Biochemist: The target is the gliding motility lipoprotein GldH from Bacteroidota.

Target sequence: MRPFLWVFLLGLSFSSCDSNRVYEDTIDFHKAYWLSDSVKSFDVNIPKANTEYNILFNIRNGVEYPHRNVYVYYTISDSTNNVLDEELRDFQLFHAKSGYPFGNGSGNIREHNFDLLIGYEFPYEGKFKISFEQYMRYDSLPQVFSIGIRVEKPE

Starting nanobody, numbered sequentially: QVQLVESGGGLVQAGGSLRLSCAASGSISSINTMGWYRQAPGKQRELVAAISSDGMTVYADSVKGRFTISRDNAKNTVYLQMNSLKPGDTAVYYCNLKDTSGNRVYDYWGQGTQVTVSS

Computed backbone of the complex, before any changes:
């Protein structure tokens, strides 16, 4: 009986459970703040046009984050920098009334995976740019450790 | 369950003004964003302006200084005051509501109202 072979099979099982993932990446804020003029961009390769994708926004914030929400402006652009979609989003990081932190984690950091766009269709296969900008009223938004994006096929 | 009703569109000469209204009805959370998009024939839909339930606003560069978005939270109604209208503002204007529940977003659209700016 070879315990090494068992560990390898478990690793493969975890990999196959995320078969809907098209793209996933994060950008770290080394000093744990996000500047108002700091646009963060992800280059996403879309394998099939005119089919639905779900796009999720990831953020990791500290429990000392001084607000209940985060305003995020997103932009989706094609390879010629034509803007396909853009909007201001209001993501809840803490319960509005109680101030209790939402998200996953047990320590000083909470992780969130928010819906950005559900059932979004790209006009062609290839490269797109998805950009994020914080739209809080502050030049330096503290207690933000990372942001990220996930693009997946719907169930 | 959520319905958006736009009004206030029409024909106006360049340099004129229009005020659009959009009333949302149904079960809407206290945290949401309302806004206006527009689409001219053969063009992509574009954001014009958006306003959060707390009053945070954004504007497309092409309308800054000419358009003003506002809302009445008690009526779940968003307004777009459009001044100094140009022929390039001609489009169907769509009201949008993005309603937030936990990590989920629910996206609602009006039927649109035509704005035509003659030269």
């Amino acid at each position: 009986m070879r315990p090494f072979l068992w560990v390898f099979l478990l690793g493969l099982s975890f990999s196959s459970c995320d078969s809907n993932r098209v793209y996933e990446d994060t950008i770290d804020f080394h000093k744990a703040y996000w500047l108002s003029d700091s646009v963060k961009s992800f280059d996403v390769n879309i394998p099939k046009a005119n089919t639905e994708y779900n796009i999720l926004f990831n953020i990791r914030n500290g429990v000392e984050y001084p607000h209940r929400n985060v305003y995020v402006y997103y932009t989706i652009s094609d390879s010629t920098n034509n803007v396909l979609d853009e909007e201001l989003r209001d993501f809840q990081l803490f319960h509005a009334k109680s101030g209790y932190p939402f998200g996953n984690g047990s320590g000083n950091i909470r992780e969130h995976n928010f819906d950005l766009l559900i059932g979004y269709e790209f006009p062609y296969e290839g490269k797109f740019k998805i950009s994020f900008e914080q739209y809080m009223r502050y030049d330096s938004l503290p207690q933000v450790f990372s942001i990220g994006i996930r693009v997946e096929k719907p169930e | 369950q959520v319905q958006l009703v736009e009004s206030g569109g029409g024909l106006v000469q360049a340099g004129g003004s229009l005020r659009l209204s959009c009333a949302a009805s149904g079960s809407i959370s206290s945290i949401n964003t309302m806004g206006w998009y527009r689409q001219a024939p053969g063009k992509q839909r574009e954001l014009v302006a958006a306003i959060s339930s707390d009053g945070m606003t954004v504007y497309a560069d092409s309308v800054k200084g000419r358009f003003t978005i506002s809302r009445d939270n008690a009526k779940n109604t968003v307004y777009l005051q459009m001044n100094s209208l140009k022929p390039g503002d001609t489009a169907v204007y769509y009201c949008n509501l993005k309603d937030t529940s936990g990590n989920r977003v629910y996206d609602y659209w009006g039927q649109g109202t035509q704005v035509t700016v003659s030269s």

Structural biologist: Every structure and binding verdict here comes from computation, not experiment.

Biochemist: What does S53I do in the nanobody's CDR2?

Structural biologist: It is predicted to be tolerated, without gain, so the starting design remains the current lead. Serine only grazes target D90, and isoleucine finds no lasting contact.

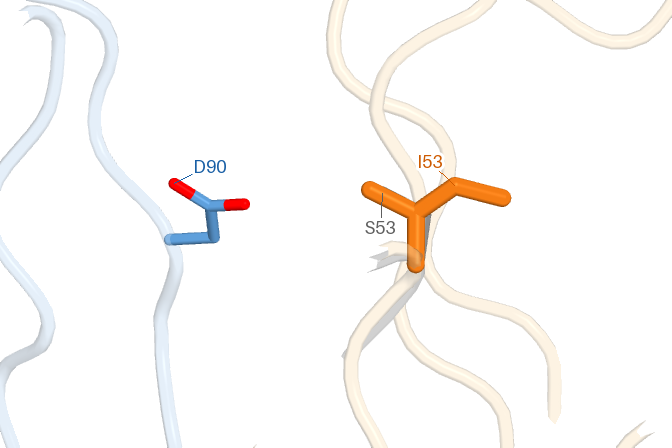
S53I near target D90, with the old side chain gray, the new one orange and target residues blue. In every panel, a dashed line is a polar contact in that particular model; the text counts only contacts that most of the models share.

Biochemist: And I31D, in CDR1?

Structural biologist: It is expected to reduce affinity sharply. Isoleucine rests against target Q92, whereas the aspartate design cannot be placed reliably. A short, charged side chain may substitute poorly for that nonpolar surface.

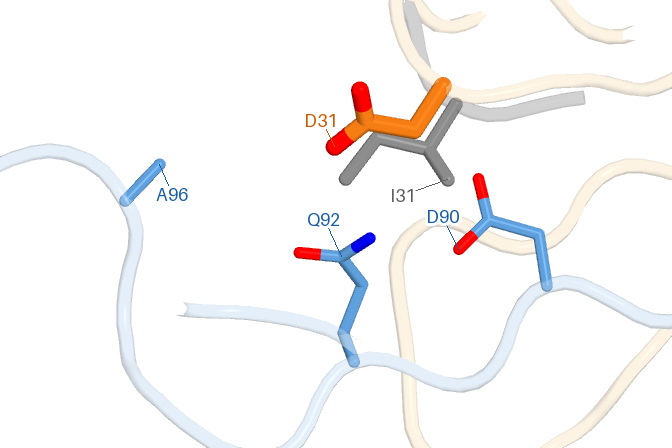
I31D with target D90, Q92 and A96.

Biochemist: What about T33D+D107E, in CDR1 and CDR3?

Structural biologist: That is a far poorer predicted binder, with no dependable pose. Binder T33 skims target E87, L88 and D90, while binder D107 has no steady partner. An added acid might repel those target acids, but neither mutation is isolated.

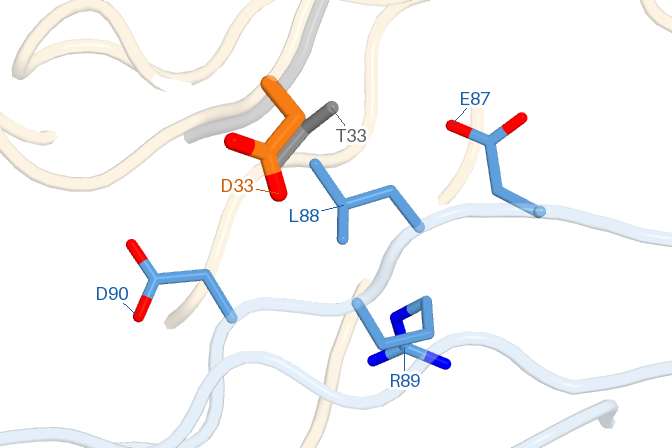
T33D overlaid on the lead's pose, with target E87, L88, R89 and D90.

Biochemist: How does D54V+T100N fare, in CDR2 and CDR3?

Structural biologist: It is predicted to be very damaging. Position 54 still brushes target Y71, and asparagine turns a faint contact with target D90 into a backbone hydrogen bond. However, binder Y37 loses its bond to target E86's backbone, and binder N103 stops packing against target N113, perhaps outweighing that gain.

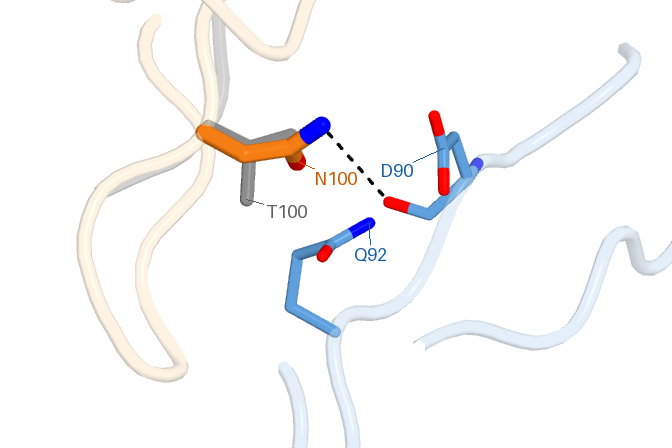
T100N with target D90 and Q92.

Biochemist: What happens with M56W in CDR2?

Structural biologist: It is expected to reduce affinity greatly. Methionine lies against target Y71 and R137, and tryptophan leaves no convincing pose. A rigid double ring may not fit where a flexible chain does.

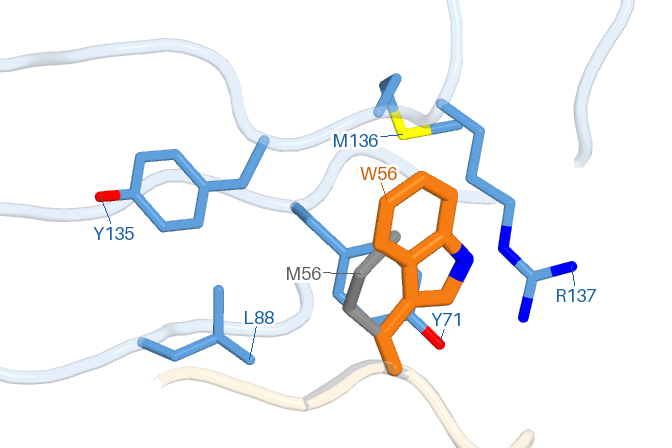
M56W overlaid on the lead's pose, with target Y71, L88, Y135 and R137.

Biochemist: And I31D+G55V?

Structural biologist: It is a much poorer predicted binder. Aspartate keeps the packing against target Q92 and adds a salt bridge to target R68. Position 55, previously just grazing target R137, bonds to it through the backbone. Losses elsewhere may matter more: binder Y37, N103 and V105 give up interactions with target E86, N113 and D115, respectively.

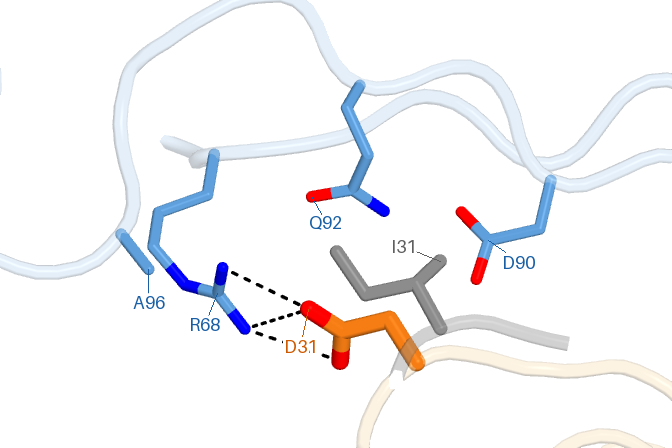
I31D with target R68, D90, Q92 and A96.

Biochemist: What about S52E+G55T, both in CDR2?

Structural biologist: The pair is predicted to be severely damaging, and its placement is uncertain. Binder S52 nestles against target Y71 and hydrogen-bonds to it. Longer, charged glutamate could spoil that fit, though replacing the flexible glycine near target R137 may contribute.

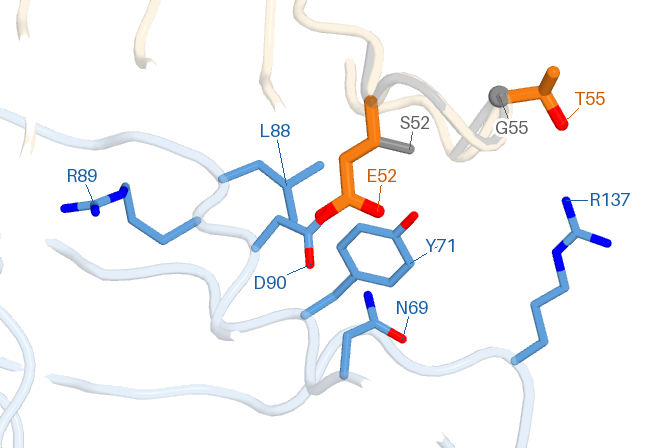
S52E+G55T overlaid on the lead's pose, with target Y71, D90 and R137.

Biochemist: How about K98T in CDR3?

Structural biologist: It is a poorer predicted binder. Lysine lies along target E87 and R89, while threonine hydrogen-bonds to that glutamate. Binder D107 now sits close to the same acid, suggesting repulsion, and binder M56 loses its packing against target R137.

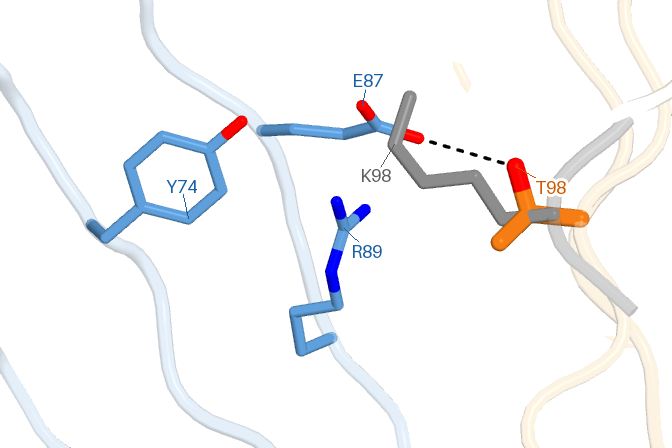
K98T with target Y74, E87 and R89.

Biochemist: And T33A+T100L?

Structural biologist: Together they are expected to reduce affinity substantially, and no reliable pose emerges. Both threonines touch the target only lightly, around its D90, so the contacts don't explain a loss this large.

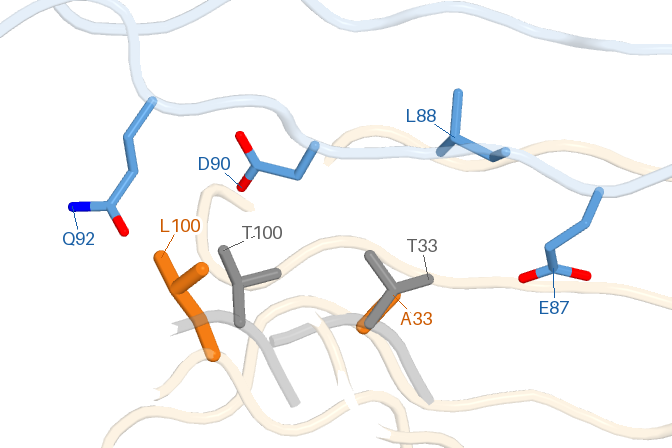
T33A+T100L overlaid on the lead's pose, with target E87, L88, D90 and Q92.

Biochemist: What does G102I do in CDR3?

Structural biologist: It is predicted to be highly damaging. Either residue merely brushes target F114, but neighboring binder N103 loses its packing and hydrogen bond with target N113, and binder Y37 loses its bond to target E86. Glycine may permit a loop shape that branched isoleucine resists.

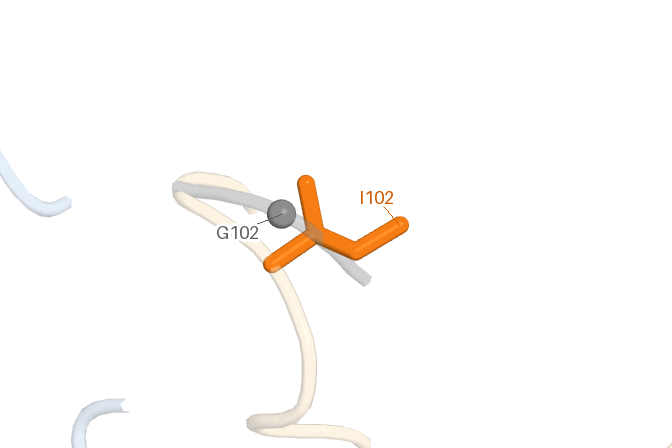
Close-up of G102I.

Biochemist: What about K98Y+V105P?

Structural biologist: That design is a far poorer predicted binder, without a trustworthy pose. Binder V105 packs against target R89 and D115, and its backbone hydrogen-bonds to the latter. Proline lacks an amide hydrogen and could break that bond, while tyrosine could crowd lysine's place beside target E87. Either might be responsible.

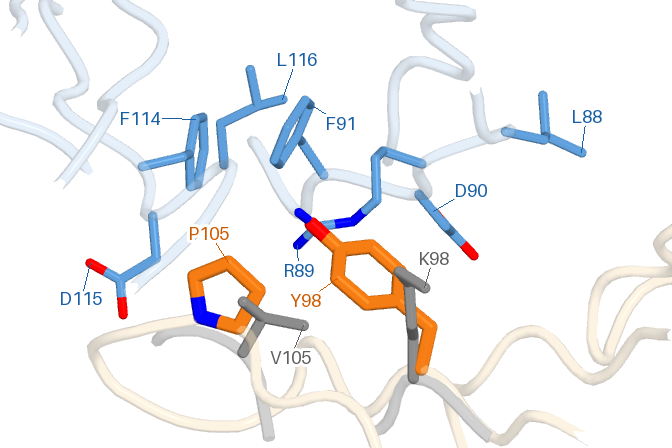
K98Y+V105P overlaid on the lead's pose, with target R89, F114 and D115.

Biochemist: And K98A+V105L?

Structural biologist: It is expected to enhance affinity and becomes the current lead. Alanine gives up lysine's packing, only grazing target R89, while leucine keeps valine's contacts and backbone bond. Binder T100 gains a hydrogen bond to target D90's backbone, although binder N103 lets go of target N113. A smaller residue and a larger one may fit better together around target R89, but neither earns the credit alone.

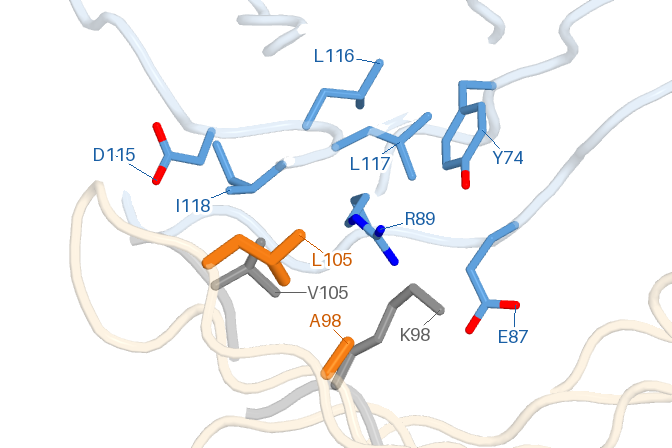
K98A+V105L with target E87, R89, D115 and L116.

Biochemist: What does G55D do to that design?

Structural biologist: It is predicted to be tolerated, leaving the current lead unchanged. A faint contact with target R137 becomes a hydrogen bond from the binder's backbone, and binder D54 no longer sits close to the like-charged target D90. The contacts don't explain why no benefit follows.

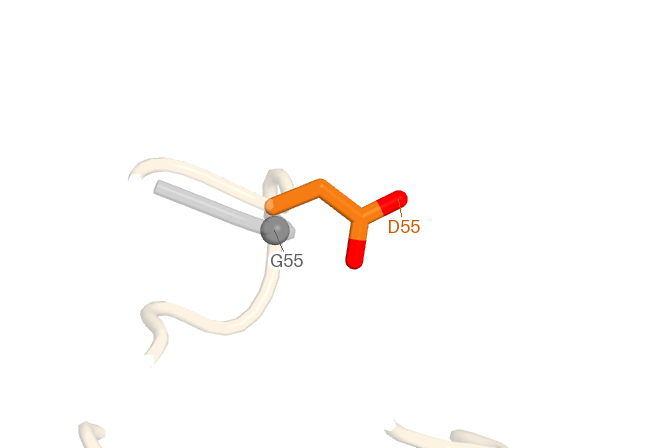
Close-up of G55D.

Biochemist: How does L105E fare?

Structural biologist: It is predicted to be strongly damaging. The nanobody adopts a different pose, with position 105 leaving target R89 and D115 to pack against target F29 and form a salt bridge with target K40. Glutamate probably suits the original site badly because of the aspartate there.

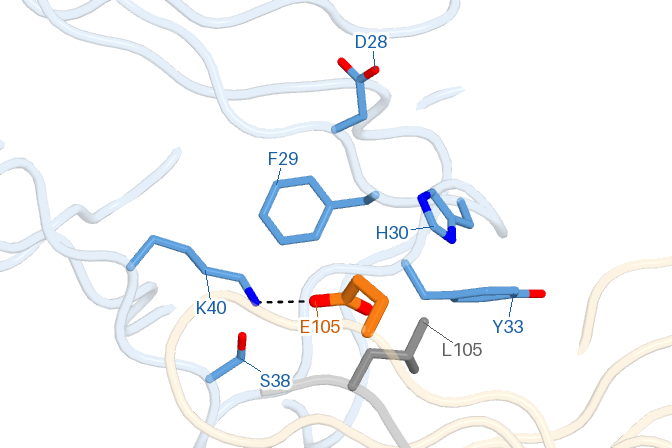
L105E with target F29 and K40, the earlier binder overlaid on the variant's pose.

Biochemist: And N103T, in CDR3?

Structural biologist: It is predicted to be advantageous and joins the current lead. Like asparagine, threonine packs against target F114 and shares a backbone-to-backbone hydrogen bond with target D115. Those unchanged contacts don't explain the gain, though threonine's preference for extended conformations might steady the pairing with this target strand.

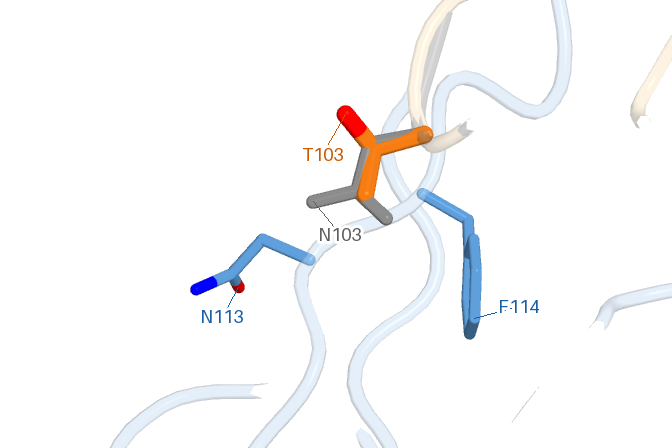
N103T with target N113 and F114.

Biochemist: Which design is best overall?

Structural biologist: K98A+N103T+V105L, a far better predicted binder than the starting nanobody, with a confidently modelled interface.

Final sequence: QVQLVESGGGLVQAGGSLRLSCAASGSISSINTMGWYRQAPGKQRELVAAISSDGMTVYADSVKGRFTISRDNAKNTVYLQMNSLKPGDTAVYYCNLADTSGTRLYDYWGQGTQVTVSS

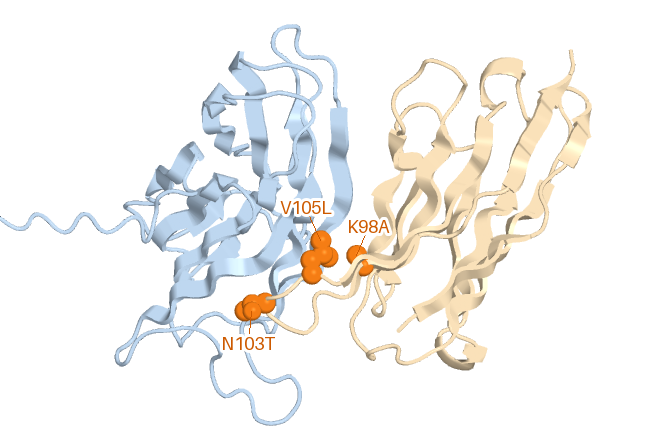
The final complex, with the target pale blue, the binder pale orange and the K98A+N103T+V105L side chains as orange spheres.

Biochemist: So what does this target want from a binder?

Structural biologist: The predictions favor uncharged side chains and backbone hydrogen bonds along its strands. In CDR3, that means threonine at 103 against target F114 and D115, leucine at 105 over target R89 and D115 together with alanine at 98, and threonine at 100 bonding to target D90's backbone. Glycine is preferred to isoleucine at 102.

Elsewhere, the favored design keeps a small hydroxyl at 52 for target Y71, flexible methionine at 56 against target Y71 and L88, and isoleucine at 31 against target Q92. Binder L47 and V58, unvaried here, add nonpolar packing around target Y73.

The predictions disfavor acids at 31 and 105, tryptophan at 56 and threonine at 98. Acids at 33 or 52 and proline at 105 are also suspect, though seen only in paired mutations. A new hydrogen bond or salt bridge does not by itself make a better predicted binder, especially when existing contacts give way.